# Substitutions in a minibinder against a Flavobacterium DUF3137 protein

The starting design is a 64-residue minibinder that lays two helices against a DUF3137 domain-containing protein from Flavobacterium. All structures and binding effects described here are computed, with none measured.

Target sequence: MNTKKWQEFAEHIQGEFVKKSFWHTSKVEKNYKGNRVVFENYTTGDETNQTCTKVTAFLYLKKDFVFQVYNSNFFTTIAKYFGMQDILIGSPDFDKKYIVKSNDGFKIKQLLRTPEVRNEIENFKYIYITLSKSKTFWNRKAPENLYELCYNTHKDIKDFRELETIYHLLTVVINQLQEMHLIEDIKQ

Starting design: QEAALAFLRFAKEELSNVLRRLERAADDDDDDDDDDDEELMDAVRYALLILRQYIREMEEEERQ

In silico complex, binder last:
């Protein structure tokens, strides 16, 4: 998505357009319950060099909690091109739609058993959502309790409605993390 | 393990070649609907997204 389209999206979602600088590409920022949400492009930097969209909510957490959720169907694509289809038929996870990784089995089960969260995840054909510790931000160490709730996409999203759908997913997850008492109060 | 990581890197390169071929075929037909071809490209793009993450995680484990 080009800079003009990001500017239009900022107006559409009532967010703040932040134009390109030496340090970053053009992006849109929006506050949700005091949490900063950033819409931006990144390049993969590998042999495909694809431009993709990511949406990141920055959260201060009371406890260490990380996770990844993605579709198990990526094995099907790999198996198709590399002749591994027999392995997929015998897989014990054949009926499982998602792969879930976390450092805390109780918290991730509480999150994903919430009907609102599960229903929103199930609305996506392809999902890759993560919660991870924020790393060093340019010259400065990230606070120890700063985490990134991130939706990574496989493509450059041009449709504002698709971006809104991703934003809604993040808000639903944030709301549930608050209900689980995992998000710090906003410091003024 | 190194053998698993080598396979994942090979798979990523091969799927990247598949995507490149699919994108060229789509560009050769301006009137083409994006039905089955676009769905296939999306599936390959998604597989690449997840492969990049697996490779990253395995590379981090080797650096421990």
């Amino acid at each position: 998505m080009n800079t003009k389209k990001w500017q239009e999206f900022a107006e559409h979602i009532q967010g703040e357009f932040v134009k390109k600088s030496f340090w970053h590409t053009s992006k849109v920022e929006k506050n949700y319950k005091g949490n900063r949400v950033v819409f931006e492009n990144y390049t993969t930097g590998d042999e495909t060099n694809q431009t993709c969209t990511k949406v990141t909510a920055f959260l201060y957490l009371k406890k260490d909690f990380v996770f990844q959720v993605y579709n198990s169907n990526f094995f099907t694509t790999i198996a198709k091109y590399f002749g591994m289809q027999d392995i997929l038929i015998g897989s014990p996870d054949f009926d499982k739609k998602y792969i879930v990784k976390s450092n805390d089995g109780f918290k991730i089960k509480q999150l994903l058993r919430t009907p609102e969260v599960r229903n929103e995840i199930e609305n996506f054909k392809y999902i890759y959502i993560t919660l991870s510790k924020s790393k060093t931000f340019w010259n400065r160490k990230a606070p120890e309790n700063l985490y990134e709730l991130c939706y990574n996409t496989h493509k450059d999203i041009k449709d504002f409605r698709e971006l809104e759908t991703i934003y809604h997913l993040l808000t639903v997850v944030i709301n549930q993390l608050q209900e689980m008492h995992l998000i710090e109060d906003i410091k003024q | 393990q190194e053998a698993a990581l080598a396979f994942l890197r090979f798979a990523k390169e091969e799927l990247s070649n598949v995507l490149r071929r699919l994108e060229r075929a789509a560009d050769d037909d301006d009137d083409d609907d994006d039905d089955d071809d676009e769905e296939l490209m999306d599936a390959v793009r998604y597989a690449l997204l997840i492969l990049r993450q697996y490779i990253r995680e395995m590379e981090e484990e080797e650096r421990q």

The binder's first helix covers target Tyr81, Phe82 and Met84 and reaches the loop carrying target Asp46 and Glu47. Its second helix crosses target Tyr70, Phe74, Tyr128 and His154. Each variant is built on the running best and compared with it.

## Glutamate in place of Ser16, leucine in place of Val44, threonine in place of Ile50

Ser16 grazes target Glu47 and Thr48, and Val44 grazes target Thr77 and Tyr81. Ile50 rests against target Tyr70, Phe74 and Tyr128. The variant ranks far worse and has no reliable pose. Threonine may be too polar for that aromatic patch, or the new glutamate may repel target Glu47.

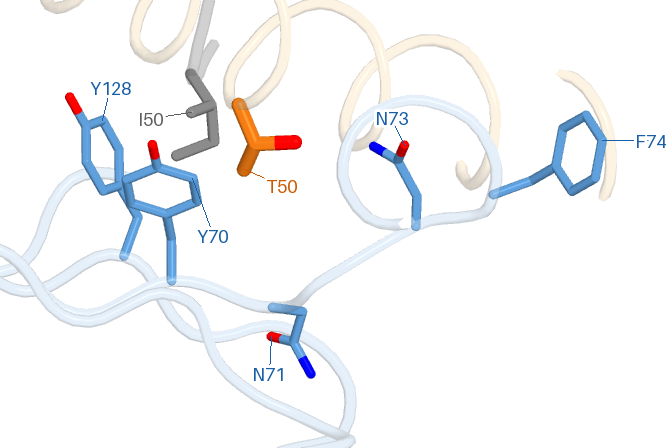
Threonine (orange) in place of Ile50 (gray), with target Tyr70, Phe74 and Tyr128 in blue. Each close-up shows one of several predicted models, with close polar atoms joined by dashes; some don't hold up in repeat predictions, and the text doesn't count them.

## Leucine in place of Glu38, methionine in place of Tyr54

Glu38 has no lasting target contact, while Tyr54 hydrogen-bonds to target Tyr70 and lies against it and Phe74. Predicted affinity is higher, and this becomes the running best. Met54 keeps only the target Phe74 contact, and Leu38 stays clear. A flexible side chain may fit better at 54, though the contacts do not explain the gain.

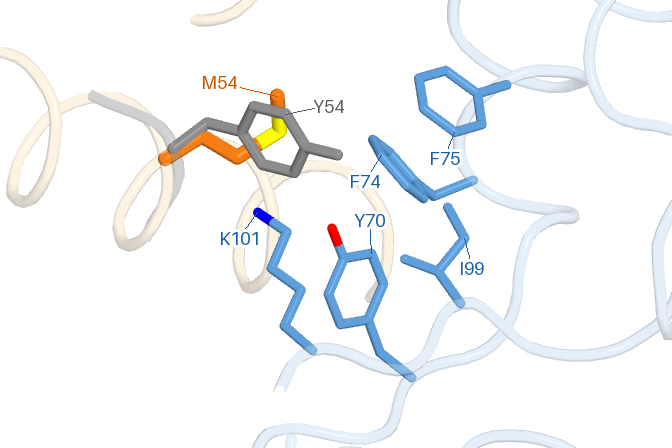
Methionine in place of Tyr54, near target Tyr70, Phe74 and Phe75.

## Histidine in place of Lys12, histidine in place of Asp42, serine in place of Arg52

Lys12 forms salt bridges with target Asp46 and Glu47. Arg52 also pairs with target Asp46, touches Thr44 and hydrogen-bonds to Thr48. Asp42 brushes target Tyr126, His154 and Lys155. This combination is predicted to bind far worse, with no dependable placement. Removing both positive charges from the acidic loop is a plausible cause, though the change at 42 may contribute.

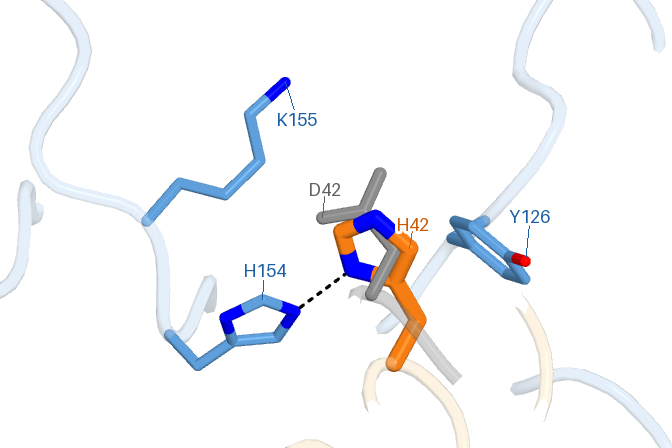
Histidine in place of Asp42, near target Tyr126, His154 and Lys155.

## Asparagine in place of Asp42, alanine in place of Leu49

Asp42 sits at the edge of the interface, whereas Leu49 nestles among target Tyr128, Asn152, Thr153 and His154. The pair is expected to hurt badly, and the pose becomes uncertain. Alanine probably leaves the leucine's niche empty, and asparagine gives up a charge near target Lys155.

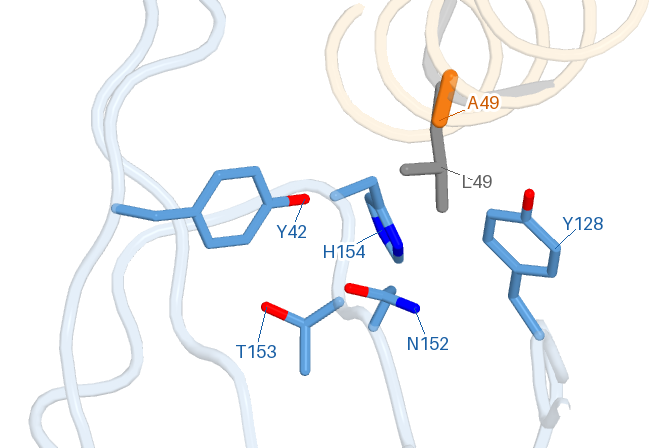
Alanine in place of Leu49, with target Tyr128, Asn152, Thr153 and His154.

## Phenylalanine in place of Glu23, methionine in place of Leu48

Glu23 only skims target Gln50, as Leu48 does target Thr48. Predicted affinity is about unchanged, so neither substitution is kept. Met48 leans more firmly on target Thr48 and Phe23 remains marginal, suggesting that these rim contacts add little.

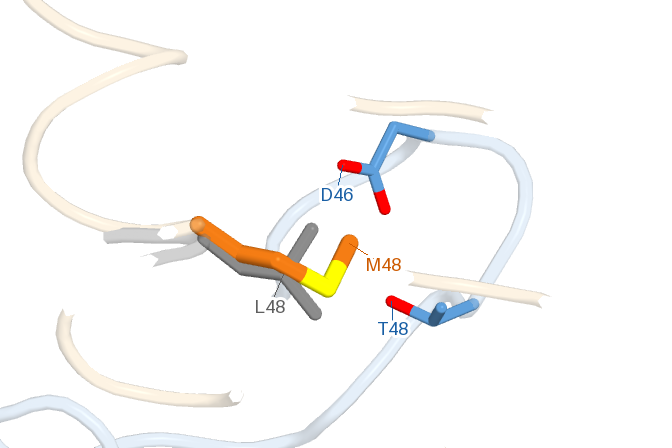
Methionine in place of Leu48, beside target Asp46 and Thr48.

## Glycine in place of Leu40, methionine in place of Arg45, arginine in place of Leu48

Leu40 lies against target Tyr81 and Arg45 against target His154, while Leu48 is just within reach of target Thr48. The substitutions are predicted to destabilize the complex greatly, and no trustworthy pose emerges. Glycine removes a hydrophobic contact and may loosen the helix, but the other changes could matter too.

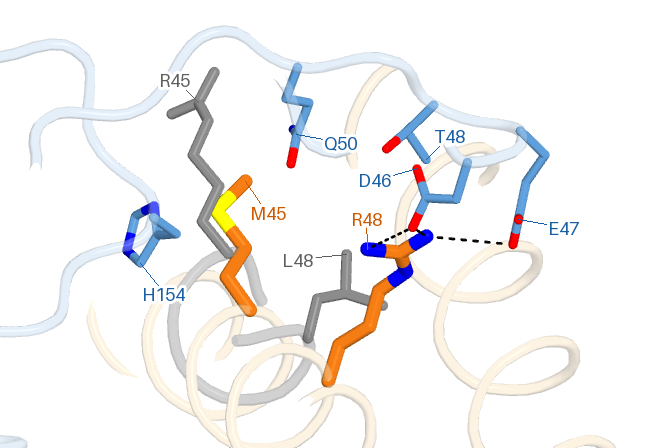
Arginine in place of Leu48 and methionine in place of Arg45, near target Asp46, Thr48 and His154.

## Serine in place of Leu19, aspartate in place of Glu57

Leu19 touches target Gln50, and Glu57 hydrogen-bonds to target Gln68. The variant ranks about level and is not adopted. Ser19 hydrogen-bonds to target Gln50 and Asp57 still reaches target Gln68, although binder Arg20 loses its bond to the backbone of target Glu47. These polar partners seem to accept shorter side chains.

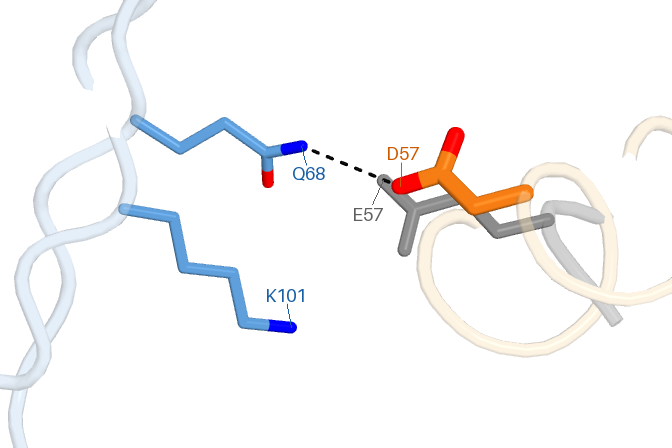
Aspartate in place of Glu57, with target Gln68 and Lys101.

## Serine in place of Arg52, tryptophan in place of Gln53

Arg52 engages target Thr44, Asp46 and Thr48, and Gln53 rests on target Tyr128. Predicted affinity is lower. Trp53 keeps the tyrosine contact, but Ser52 hardly reaches target Asp46. Binder Lys12 also loses its salt bridge to target Glu47, and binder Leu49 its contact with target Asn152. A weakened hold on the acidic loop is the likely reason, though tryptophan's bulk may play a part.

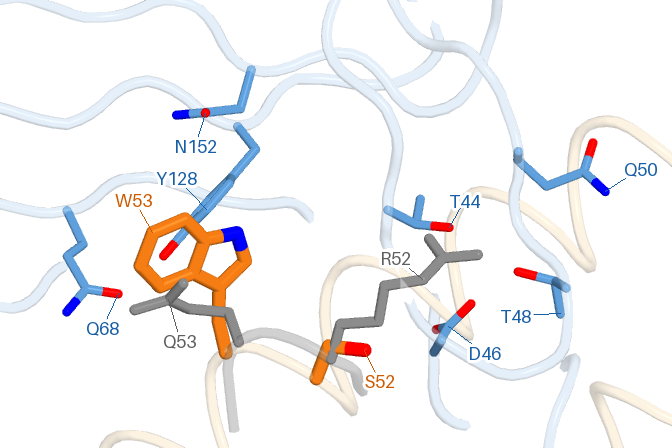
Serine in place of Arg52 and tryptophan in place of Gln53, with target Asp46, Thr48 and Tyr128.

## Phenylalanine in place of Lys12, glutamine in place of Arg45, histidine in place of Gln53

Lys12 pairs with target Asp46 and Glu47, Arg45 touches target His154, and Gln53 touches target Tyr128. The result is predicted to bind about as well, and the running best stands. Phe12 lies along target Asp46, Glu47 and Thr48, Gln45 keeps the histidine contact, and His53 adds a hydrogen bond to target Tyr128. The new contacts may offset the lost salt bridges.

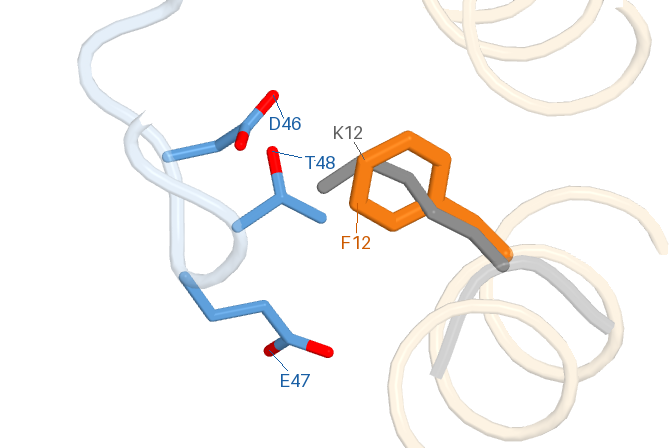
Phenylalanine in place of Lys12, beside target Asp46, Glu47 and Thr48.

## Serine in place of Ala11, valine in place of Leu49, phenylalanine in place of Leu51

Ala11 meets target Phe82, Leu49 fills its niche by target Tyr128, and Leu51 meets target Ile78. This variant ranks worse. Phe51 finds target Phe74 and Phe75, but Val49 no longer reaches target Asn152 or Thr153. Ser11 and its first-helix neighbours lose contacts with target Tyr81 and Phe82. Thinner packing on both helices probably accounts for the decline.

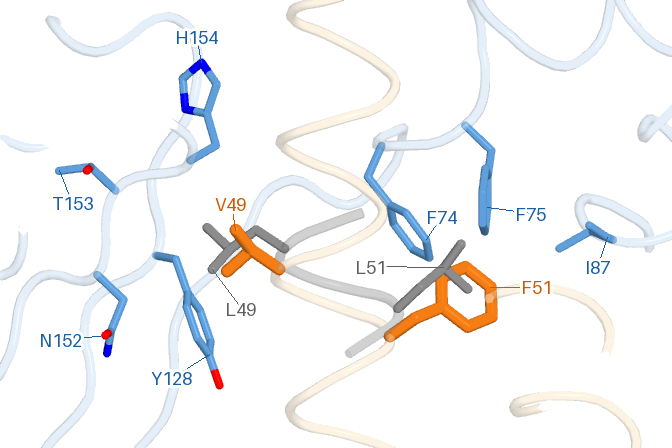
Valine in place of Leu49 and phenylalanine in place of Leu51, with target Phe74, Phe75, Tyr128 and His154.

## Leucine in place of Glu14, phenylalanine in place of Asp42, methionine in place of Leu48

Glu14 lies against target Phe82. Asp42 lightly touches target Tyr126, His154 and Lys155, and Leu48 grazes target Thr48. The variant is predicted to bind much worse and cannot be placed with confidence. Met48 was tolerated earlier, which points toward position 14 or 42. Every replacement of Asp42 has accompanied a lost pose, so it may matter more than its light contacts suggest.

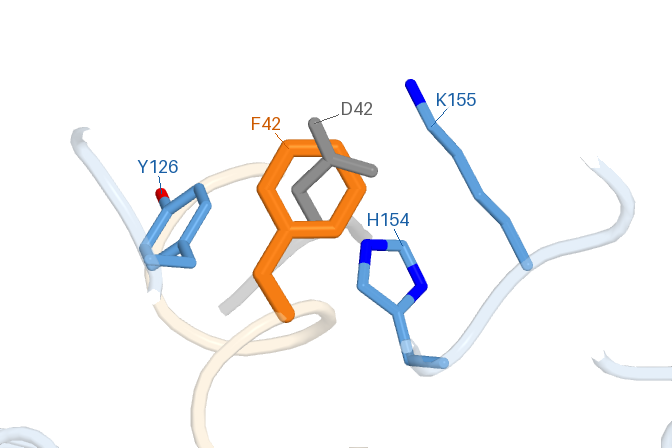
Phenylalanine in place of Asp42, near target Tyr126, His154 and Lys155.

## Valine in place of Tyr46, serine in place of Ala47, tyrosine in place of Ile50

Tyr46 hydrogen-bonds to target Asn71 and the backbone of Asn71 and Ile127, with its ring among target Phe74, Tyr126 and His154. Ala47 touches target Thr77, and Ile50 occupies the aromatic patch. These changes are expected to hurt. Val46 retains only target Tyr126 and His154, Ser47 meets target Phe74, and Tyr50 takes over the hydrogen bonds. The first helix loses contacts with target Tyr81 and Phe82, suggesting that supplying those bonds from 50 seats the binder less well.

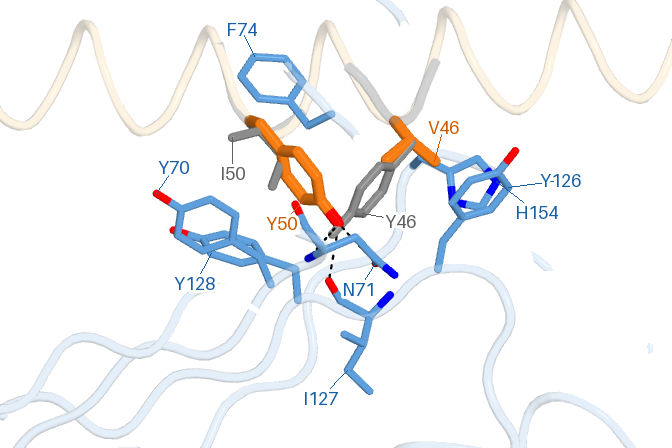
Valine in place of Tyr46 and tyrosine in place of Ile50, with target Asn71, Tyr126, Ile127 and Tyr128.

## Isoleucine in place of Ala43, isoleucine in place of Leu49

Ala43 sits at the margin of target Thr77 and Tyr126, and Leu49 contacts target Tyr128 and Asn152 through His154. Predicted affinity is far lower, with no settled pose. Isoleucine branches close to the backbone, so it may fit the leucine's niche poorly or crowd position 43.

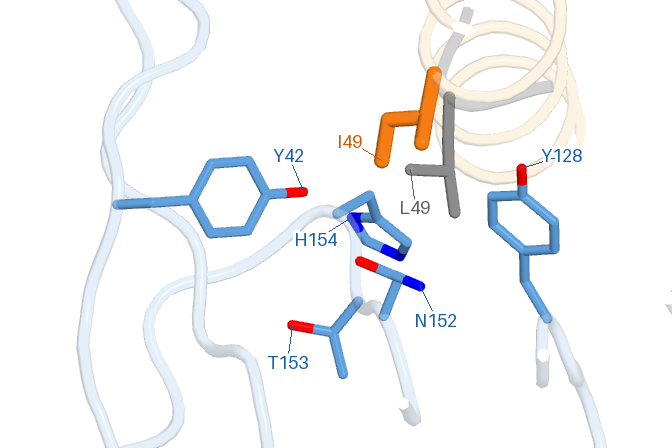
Isoleucine in place of Leu49, with target Tyr128, Asn152, Thr153 and His154.

## Serine in place of Phe10, phenylalanine in place of Gln53, alanine in place of Arg56

Phe10 rests on target Phe82 and Gln53 on target Tyr128, while Arg56 has no persistent partner. The substitutions are predicted to stabilize the complex, and all are carried forward. Phe53 spans target Tyr128 and Asn152, Ser10 only brushes target Phe82, and Ala56 makes no steady contact. The broader packing at 53 may explain the gain, though no variant isolates it.

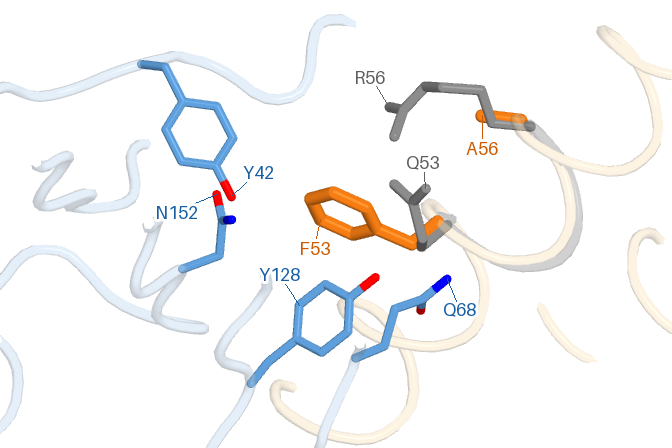
Phenylalanine in place of Gln53 and alanine in place of Arg56, near target Tyr128 and Asn152.

## Aspartate in place of Glu39, serine in place of Ile50

Glu39 skims target Lys125 and Tyr126, and Ile50 sits against target Tyr70, Phe74 and Tyr128. The variant is predicted to bind worse. Asp39 falls out of contact, Ser50 hydrogen-bonds to target Asn73, and the first helix trades some contacts with target Phe82 and Met84 for Phe75. The hydrogen bond seems a poor exchange for hydrophobic packing.

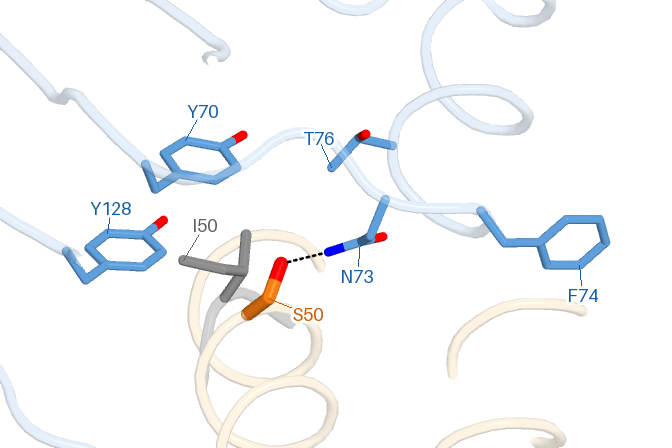
Serine in place of Ile50, with target Tyr70, Asn73, Phe74 and Tyr128.

## Alanine in place of Glu39, asparagine in place of Leu48, arginine in place of Ile50

Glu39 and Leu48 make glancing contacts, with target Lys125 and Tyr126 and with target Thr48 respectively, while Ile50 holds the aromatic patch. This set ranks far worse. Ala39 and Asn48 remain peripheral, and Arg50 touches the same rings as isoleucine. The first helix loses contacts with target Tyr81, Phe82 and Met84. Confining a long, charged side chain among those rings is probably costly.

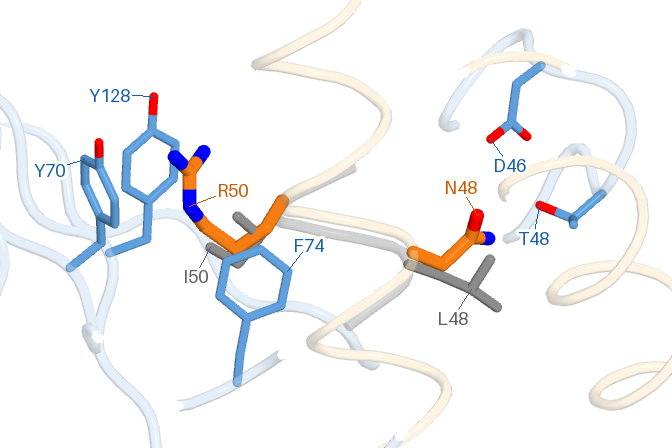
Arginine in place of Ile50 and asparagine in place of Leu48, near target Thr48, Tyr70, Phe74 and Tyr128.

## Valine in place of Ala4, aspartate in place of Ala47, valine in place of Ile50

Ala4 has no regular partner, Ala47 touches target Thr77, and Ile50 contacts target Tyr70, Phe74 and Tyr128. Predicted affinity is higher, making this the running best. The pose shifts. Val4 reaches target Phe82, Asp47 hydrogen-bonds to target Asn73 and touches Phe75, and Val50 keeps target Tyr70 and Tyr128. Binder Phe7, Leu8 and Ala11 gather around target Phe75, while earlier contacts with target Phe82 and Met84 lapse. The gain may come from this repacking as a whole.

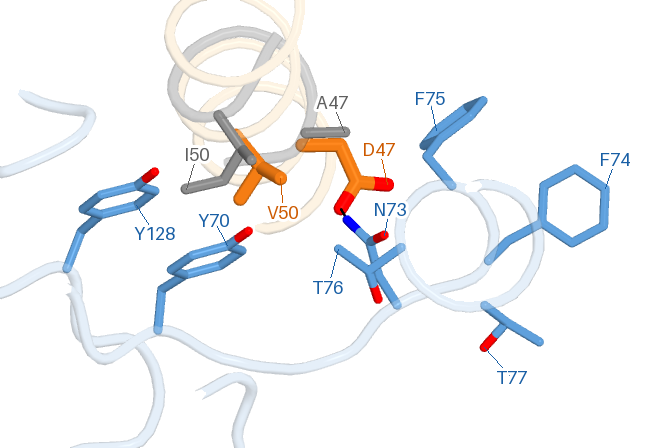
Valine in place of Ile50 and aspartate in place of Ala47, with target Tyr70, Asn73, Phe75 and Tyr128.

## Methionine in place of Phe7, lysine in place of Glu13, serine in place of Val50

Phe7 lies against target Phe75 and Ile78, Glu13 grazes target Glu47, and Val50 meets target Tyr70 and Tyr128. The changes are predicted to destabilize the complex. Met7 keeps only target Ile78, Lys13 stays marginal, and Ser50 again swaps packing for a hydrogen bond to target Asn73. Binder Glu57 loses its bond to target Gln68. Reduced contact with the target's aromatic rings is the probable cause.

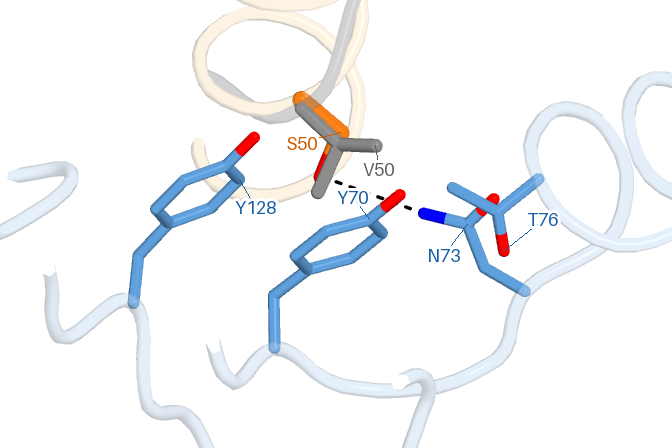
Serine in place of Val50, with target Tyr70, Asn73 and Tyr128.

## What the target wants from a binder

The overall best design carries Val4, Ser10, Leu38, Asp47, Val50, Phe53, Met54 and Ala56. It is predicted to bind far better than the start, with a confidently modelled interface.

Final design: QEAVLAFLRSAKEELSNVLRRLERAADDDDDDDDDDDLELMDAVRYDLLVLRFMIAEMEEEERQ

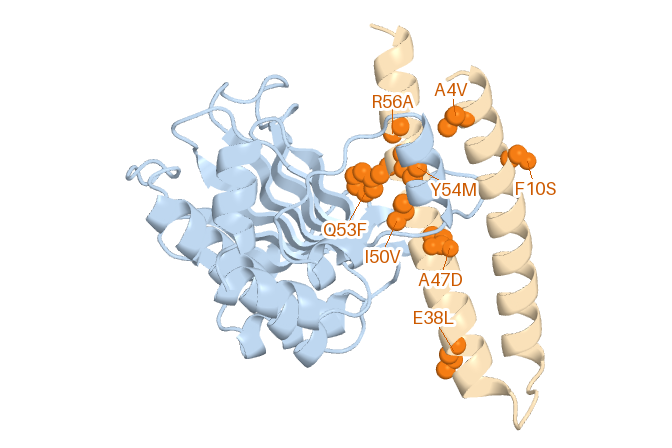
The final complex, with the target pale blue, the binder pale orange and side chains that differ from the start as orange spheres.

The predictions favor a second helix with tyrosine at 46 to hydrogen-bond to target Asn71 and Ile127, leucine at 49 beside target Tyr128 and His154, and a compact hydrophobic residue at 50 against target Tyr70 and Tyr128. Phenylalanine at 53 and methionine at 54 extend this surface. In the final pose, target Phe75 is surrounded by binder Phe7, Leu8, Ala11, Leu15, Asp47, Leu51 and Met54, a mostly nonpolar set.

Around that core, the predictions favor arginine at 52 facing target Asp46, aspartate at 42 by target His154, and aspartate at 47 by target Asn73. Binder positions 12, 19, 23 and 57 appear more forgiving.

They disfavor polar, charged or bulky residues at 50, alanine, valine or isoleucine at 49, and removal of Asp42, Tyr46 or Arg52. Because substitutions always came in groups, each of these preferences is an inference.